Mutations in a minibinder designed against 6-carboxy-5,6,7,8-tetrahydropterin synthase

The target was 6-carboxy-5,6,7,8-tetrahydropterin synthase from an Acidobacteriota bacterium.

Target sequence: MPPEFRVRVEARFEAAHFLREYRGISEPLHGHSYKVEAELAARGGGVDGDAIAVDFVSAKRKLELLAKRLDYGCINDVAPFTEINPSAENIAEWFARELQQAVDDENAVVTAVTVWEGPVNSVTYTP

Starting binder sequence: GGSSEGDENLSEEARARDQELMFQLVAYRRELKEAKAKGDKAKIEELKKLYAKAYKEAKAFLKENGLLEYVEIIDAYYEEFIKQANQ

Predicted complex (target, then binder):
């Protein structure tokens, strides 16, 4: 079995959101400083002929482009969050799915996404 | 790359300020939607002034902290705000 190398990239964004009918109450709009971390690995593990598992410059740029879609905005206004609550859990899953699509042609698999709301609270999604 | 790397180095106080400035701008954009739905022309004109002030504050903060990619984002939001306010 080739070793598995996990490449980690991150991006930050500032955004506002509210959870609709959360535990019987729709909360008011509020803001967070978010960090998103993604872990990726080569399909089948190992490295390529240049000793690279995943091109983290490319992966980071793609993660940053996704973060820009939420940045300085209200997350509830960005699909699918127009319909589902923009909880940290749903945001993490969204980043994972969107990033996987963005890297499908790079022989890379998204193995985890962690979304931080502020400095200490986070949720990790593993696809 | 760009401004996101500068954001990684912000102090706790600067991050809190960034969040406050972002929230103020987002809140005014939502108030504009409400004022337009009501046809409240006086409120729309008030919001244009409030938004311009908040935008200038946010732009100055972002420039001071080397967050130039975010400046492009808020410039785009400002242009859209004025367009929507004038419709």
């Amino acid at each position: 079995m080739p070793p598995e190398f996990r490449v980690r990239v991150e991006a930050r964004f500032e955004a506002a959101h509210f959870l609709r009918e959360y535990r019987g109450i729709s909360e008011p709009l509020h803001g967070h400083s978010y960090k998103v971390e993604a872990e990726l690995a080569a399909r089948g593990g190992g490295v390529d002929g240049d000793a690279i598992a995943v091109d983290f410059v490319s992966a980071k740029r793609k993660l940053e482009l996704l973060a820009k879609r939420l940045d300085y905005g209200c997350i509830n206004d960005v699909a699918p969050f127009t319909e589902i609550n923009p909880s940290a859990e749903n945001i993490a899953e969204w980043f994972a799915r969107e990033l996987q699509q963005a890297v499908d042609d790079e022989n890379a698999v998204v193995t985890a996404v962690t979304v931080w709301e502020g400095p200490v609270n986070s949720v990790t999604y593993t696809p | 790359g760009g401004s996101s790397e500068g954001d990684e180095n912000l102090s706790e106080e600067a991050r809190a300020r960034d969040q406050e400035l972002m929230f103020q701008l987002v809140a005014y954009r939502r108030e504009l939607k409400e004022a337009k739905a009501k046809g409240d022309k006086a409120k729309i004109e008030e919001l244009k002034k409030l938004y311009a002030k908040a935008y200038k504050e946010a732009k100055a903060f972002l420039k001071e902290n080397g967050l130039l990619e975010y400046v492009e984002i808020i410039d785009a939001y400002y242009e859209e705000f004025i367009k929507q306010a004038n419709q």

All complexes were modeled computationally, so the structures and binding outcomes described here are predictions rather than measurements.

The first variant combined D18L, M22W and L25Y in the binder's second helix. All three original residues touched target Y72; D18 also hydrogen-bonded to it and lay near target E14, while M22 packed against target E14, A15 and A16. The variant was predicted to weaken binding greatly, and the starting sequence remained the working design. No reliable binding mode emerged, possibly because of crowding and lost hydrogen bonds around Y72.

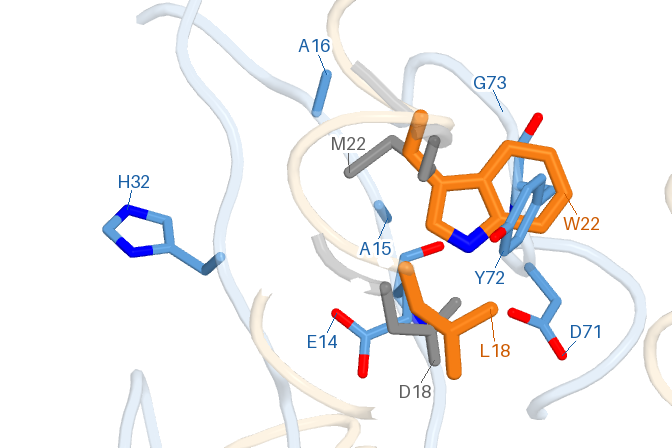
M22W and D18L laid onto the earlier design's pose near target E14, A16 and Y72, with old side chains gray, new ones orange and target residues blue. Here and below, any dashes link polar atoms that lie close in one sampled model; the description keeps to bonds found in a majority of the models.

L21H and Q24T altered the same helix, where L21 only grazed target Y72 and Q24 had no persistent target contact. This pair was predicted to stabilize the complex and was carried forward. H21 and T24 engaged the target no more than their predecessors, so the contacts did not explain the gain.

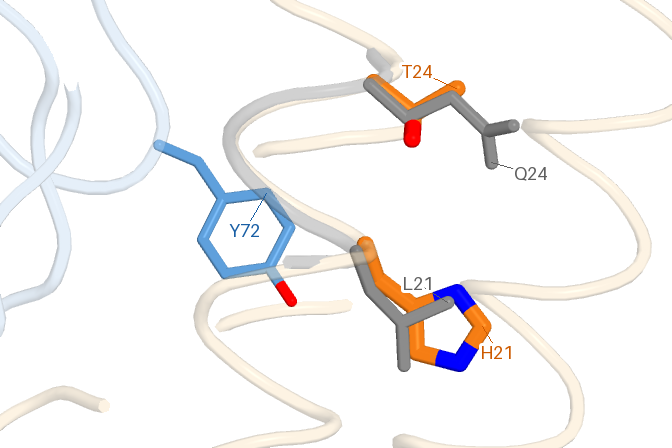
L21H and Q24T, shown with target Y72.

Next came M22Y, L25V and R29Y. M22 and L25 lay against target Y72, and R29 hydrogen-bonded to its backbone. By the model, this variant was far less likely to bind, and it was discarded. It had no dependable pose; changing several partners of Y72 at once may have disrupted the fit along that loop.

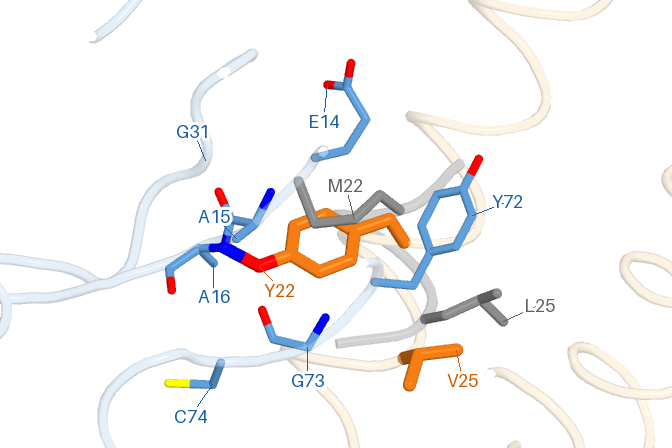
M22Y and L25V near target A15, A16 and Y72.

E8Q, R15N and V26A were tested together. E8, in the binder's first helix, formed a salt bridge with target K60, R15 rested against the like-charged target R12, and V26 packed on target A16, G73 and C74. A large destabilization was predicted, leaving the working design unchanged. The binder could not be placed with confidence, perhaps because it gave up both an ion pair and nonpolar packing.

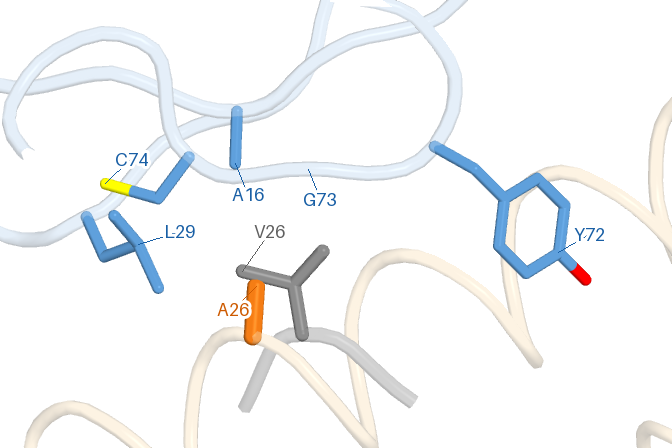
V26A beside target A16, G73 and C74.

D18Y and M22T replaced the aspartate bonded to target Y72 and the methionine spanning target E14, A15, A16 and Y72. The pair was predicted to weaken binding sharply and was dropped. The resulting pose was too uncertain to interpret, although a short, branched threonine would be unlikely to match methionine's reach.

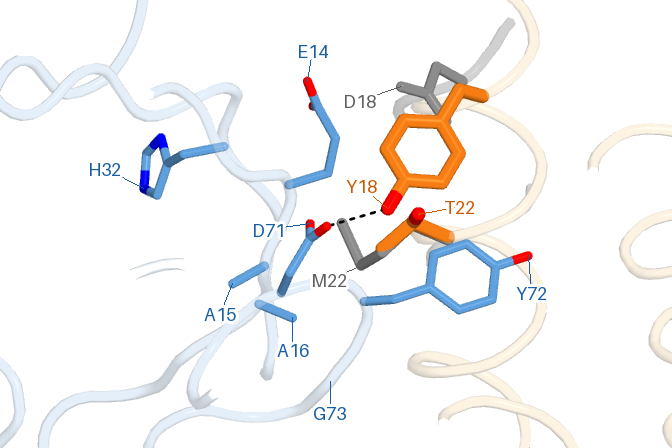
M22T and D18Y near target E14, A16 and Y72.

Another variant paired M22K with R30Y. M22 covered the target strand at E14 to A16, while R30 touched target F18, L29 and C74 and formed a salt bridge with target D77. Binding was much less likely, according to the model, and neither mutation was kept. No clear arrangement was found. Lysine approximates methionine's length, but its charge may be poorly accommodated against alanines.

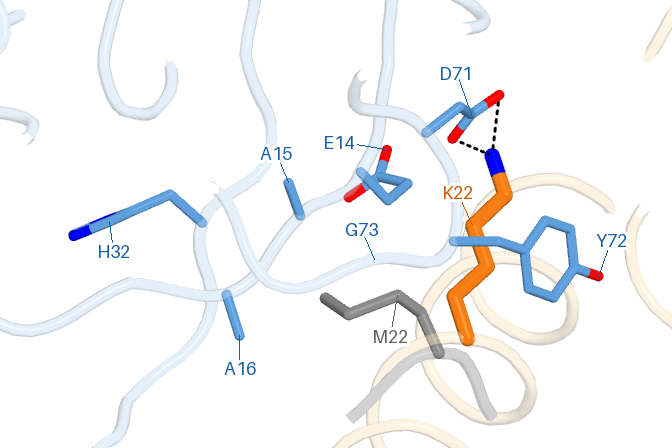
M22K among target E14, A15, A16 and Y72.

M22I and R30W changed the same strand-packing methionine and D77-pairing arginine, together with E69G in the fourth helix, where E69 then had no stable target contact. These mutations were predicted to destabilize the complex severely and were rejected. The pose was again unresolved. Isoleucine preserves hydrophobicity but changes shape, tryptophan cannot form a salt bridge, and glycine can loosen a helix, so any could have contributed.

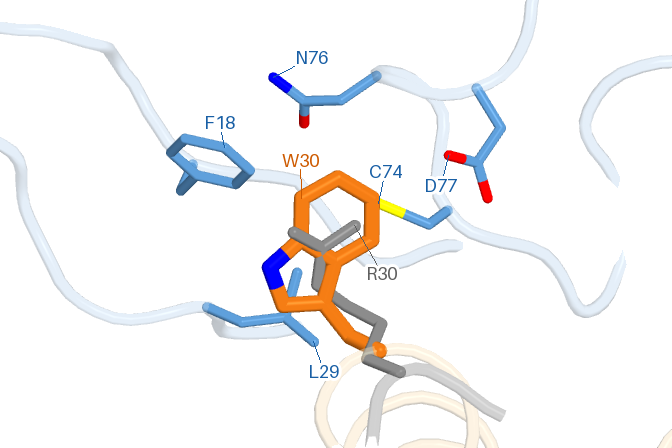
R30W near target F18, L29, C74 and D77.

E8W, R15H and Y70F involved the binder's salt bridge to target K60, its packing on target R12, and Y70, which touched and hydrogen-bonded to target D71. The model predicted weaker binding, so the working design stood. H15 packed on and hydrogen-bonded to R12, but W8 made no lasting contact and F70 retained only packing on D71. The lost polar interactions may have outweighed the new one.

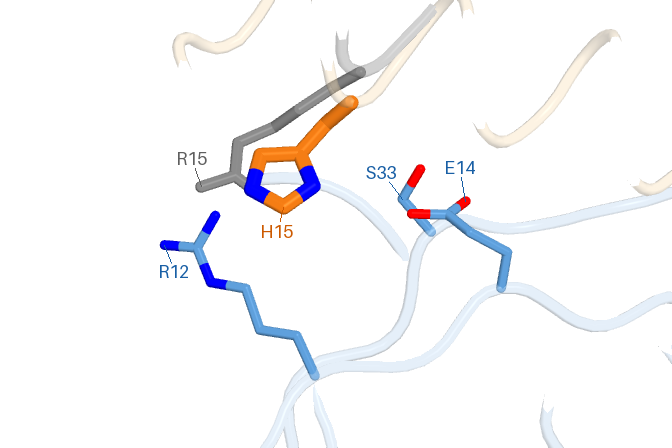
R15H beside target R12, E14 and S33.

M22H and R29H introduced histidines where M22 packed between the target strand and Y72, and where R29 reached the Y72 backbone. The variant was far less likely to bind, by the model, and was set aside. It yielded no trustworthy pose. A short polar ring may reproduce neither methionine's flexible packing nor arginine's reach.

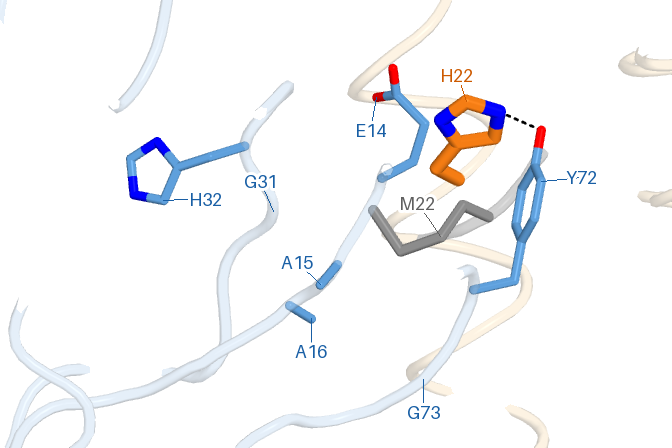
M22H near target E14, A15, A16 and Y72.

G2Q changed a terminal loop residue with no regular target contact, and V26N changed the valine against target A16, G73 and C74. Together they were predicted to weaken binding markedly and were not retained. With no well-defined complex, the cause was uncertain, but a polar amide in valine's largely nonpolar site was the more plausible explanation.

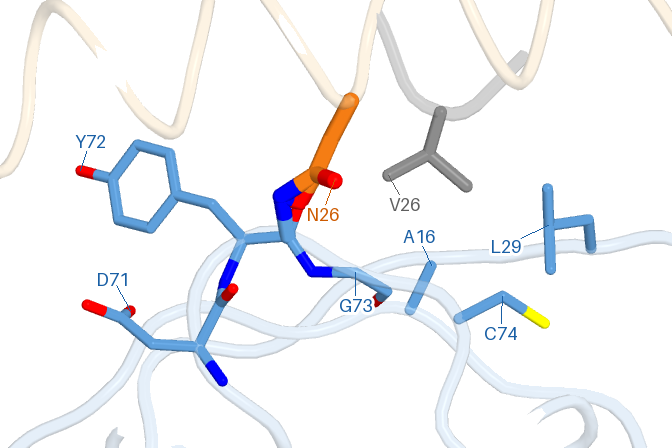
V26N beside target A16, G73 and C74.

G1Y, D18L and L25W followed. G1 had no consistent target partner, whereas D18 hydrogen-bonded to target Y72 and L25 packed on it. The prediction was a strongly destabilized complex, and the working design was unchanged. No convincing pose formed. Leucine lacks side-chain hydrogen-bonding groups, and tryptophan may have crowded Y72.

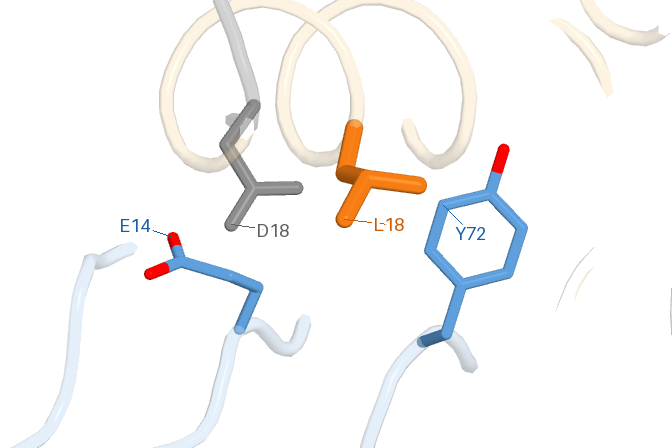
D18L with target E14 and Y72.

D18N was tested alone, at the aspartate that hydrogen-bonded to target Y72 near the negatively charged target E14. It was predicted to strengthen binding and became part of the working design. N18 preserved the hydrogen bonds and packing with Y72, and binder Q19 gained a hydrogen bond to target S33. The neutral amide probably relieved repulsion from E14 while keeping a compact polar shape that leucine and tyrosine had lacked.

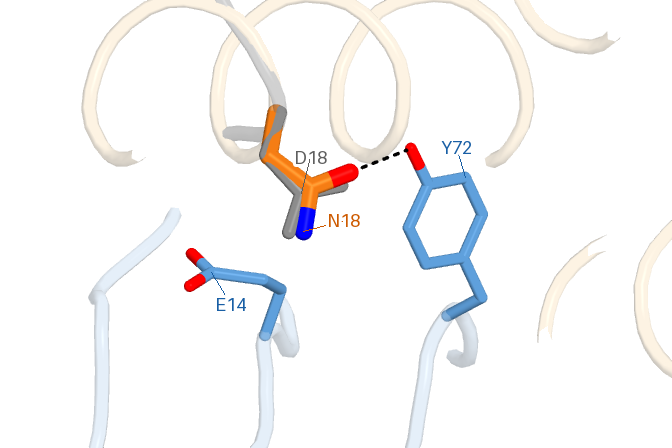
D18N with target E14 and Y72.

G6D, Q19M and R30Q were then combined. G6 had no sustained target contact, Q19 touched target H32 and bonded to S33, and R30 now packed on target F18 and L29. This variant was more likely to bind, by the model, and all three mutations were adopted. M19 packed on target G31 and H32, Q30 touched target C74 and hydrogen-bonded to D77, and D6 remained unengaged. Either altered contact site could have helped.

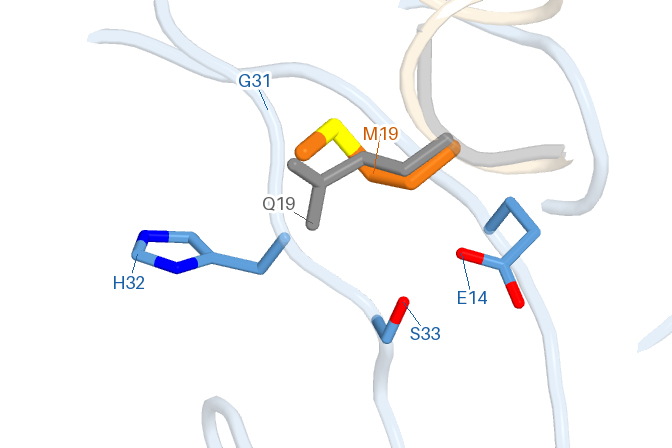
Q19M near target G31, H32 and S33.

M19K and Y70K replaced the methionine on target G31 and H32 and the tyrosine that hydrogen-bonded to target D71 and packed on D71 and Y72. The pair was predicted to stabilize the complex and entered the working design. K19 extended its packing to target E14, and K70 formed a salt bridge with D71. Binder R15 gained a salt bridge and N18 a hydrogen bond with E14, although Q30 lost its packing on target C74. Added positive charge plausibly suited these acidic target residues.

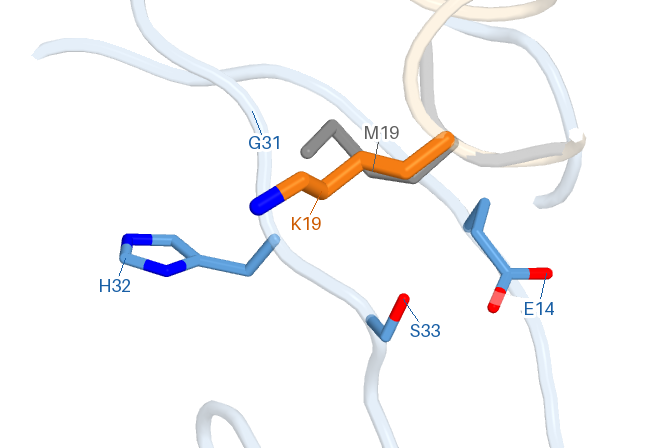
M19K near target E14, G31 and H32.

K70Q substituted glutamine for the lysine paired with target D71. Predicted binding was essentially unchanged, and K70 was retained. Q70 hydrogen-bonded to D71 and packed on target D71 and Y72, while binder R15 and N18 lost their polar bonds to target E14. The new contacts may have offset the losses, suggesting that position 70 did not require a charge.

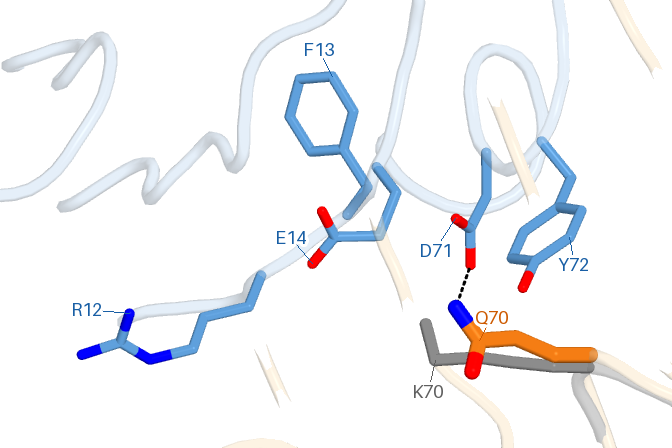
K70Q near target D71 and Y72.

V26A, R29V and E69D shortened the valine on target A16, G73 and C74, the arginine bonded to the target Y72 backbone, and the glutamate now paired with target R61. This variant was predicted to weaken binding and was not adopted. A26 only brushed target A16 and L29, V29 and D69 lacked steady contacts, and binder N18 lost its bond to target E14. New contacts from binder Q30 to target L29 and binder Y77 to the target D71 backbone apparently did not compensate for the shorter side chains.

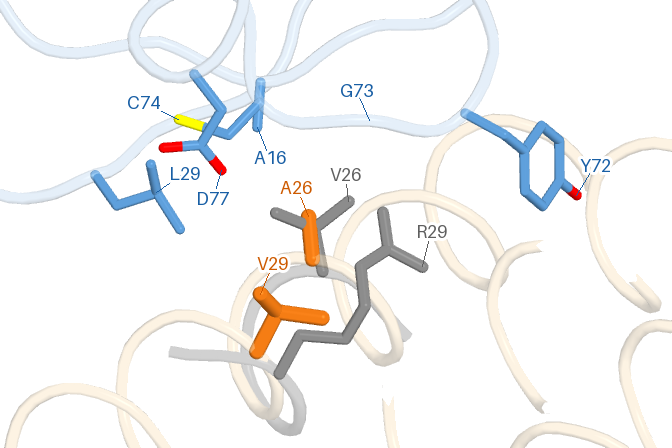
V26A and R29V near target A16, Y72, G73 and C74.

The best design overall was the one obtained with M19K and Y70K. Relative to the start it carried G6D, D18N, Q19K, L21H, Q24T, R30Q and Y70K, had a confidently modeled interface, and was predicted to bind far more strongly.

Final binder sequence: GGSSEDDENLSEEARARNKEHMFTLVAYRQELKEAKAKGDKAKIEELKKLYAKAYKEAKAFLKENGLLEKVEIIDAYYEEFIKQANQ

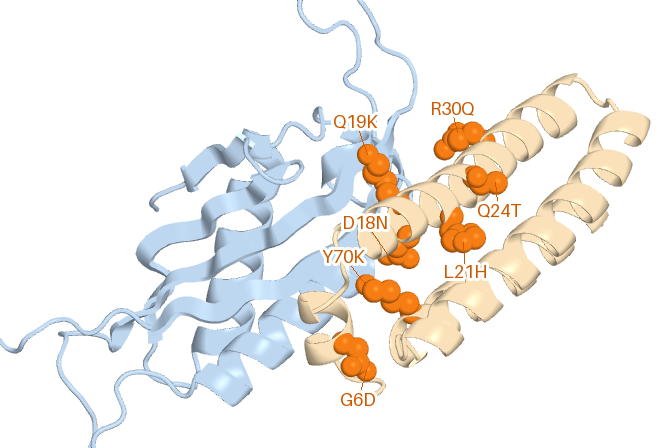
The final complex, with the target pale blue, the binder pale orange and side chains differing from the start as orange spheres.

The predictions favored a binder that surrounded target Y72, with N18, M22, L25, L62, I74 and Y77 packing against it and R29 reaching its backbone. Binder M22 and V26 covered the adjoining target A15, A16, G73 and C74, and F23 lay on target A16, L29 and H30. Methionine at 22 and valine at 26 appeared worth preserving: every variant replacing either fared worse, although each also carried other mutations. At position 18, the only isolated improvement favored a small, neutral hydrogen-bonding side chain beside target E14.

Around this core, the models favored long polar or charged side chains: binder R15 and K19 near target E14, lysine or glutamine at 70 against target D71, and salt bridges from binder E8, K33 and E69 to target K60, D77 and R61, respectively. They argued against negative charge at 18, bulky replacements around target Y72, small or polar residues at 26, and shortening side chains that reached polar partners.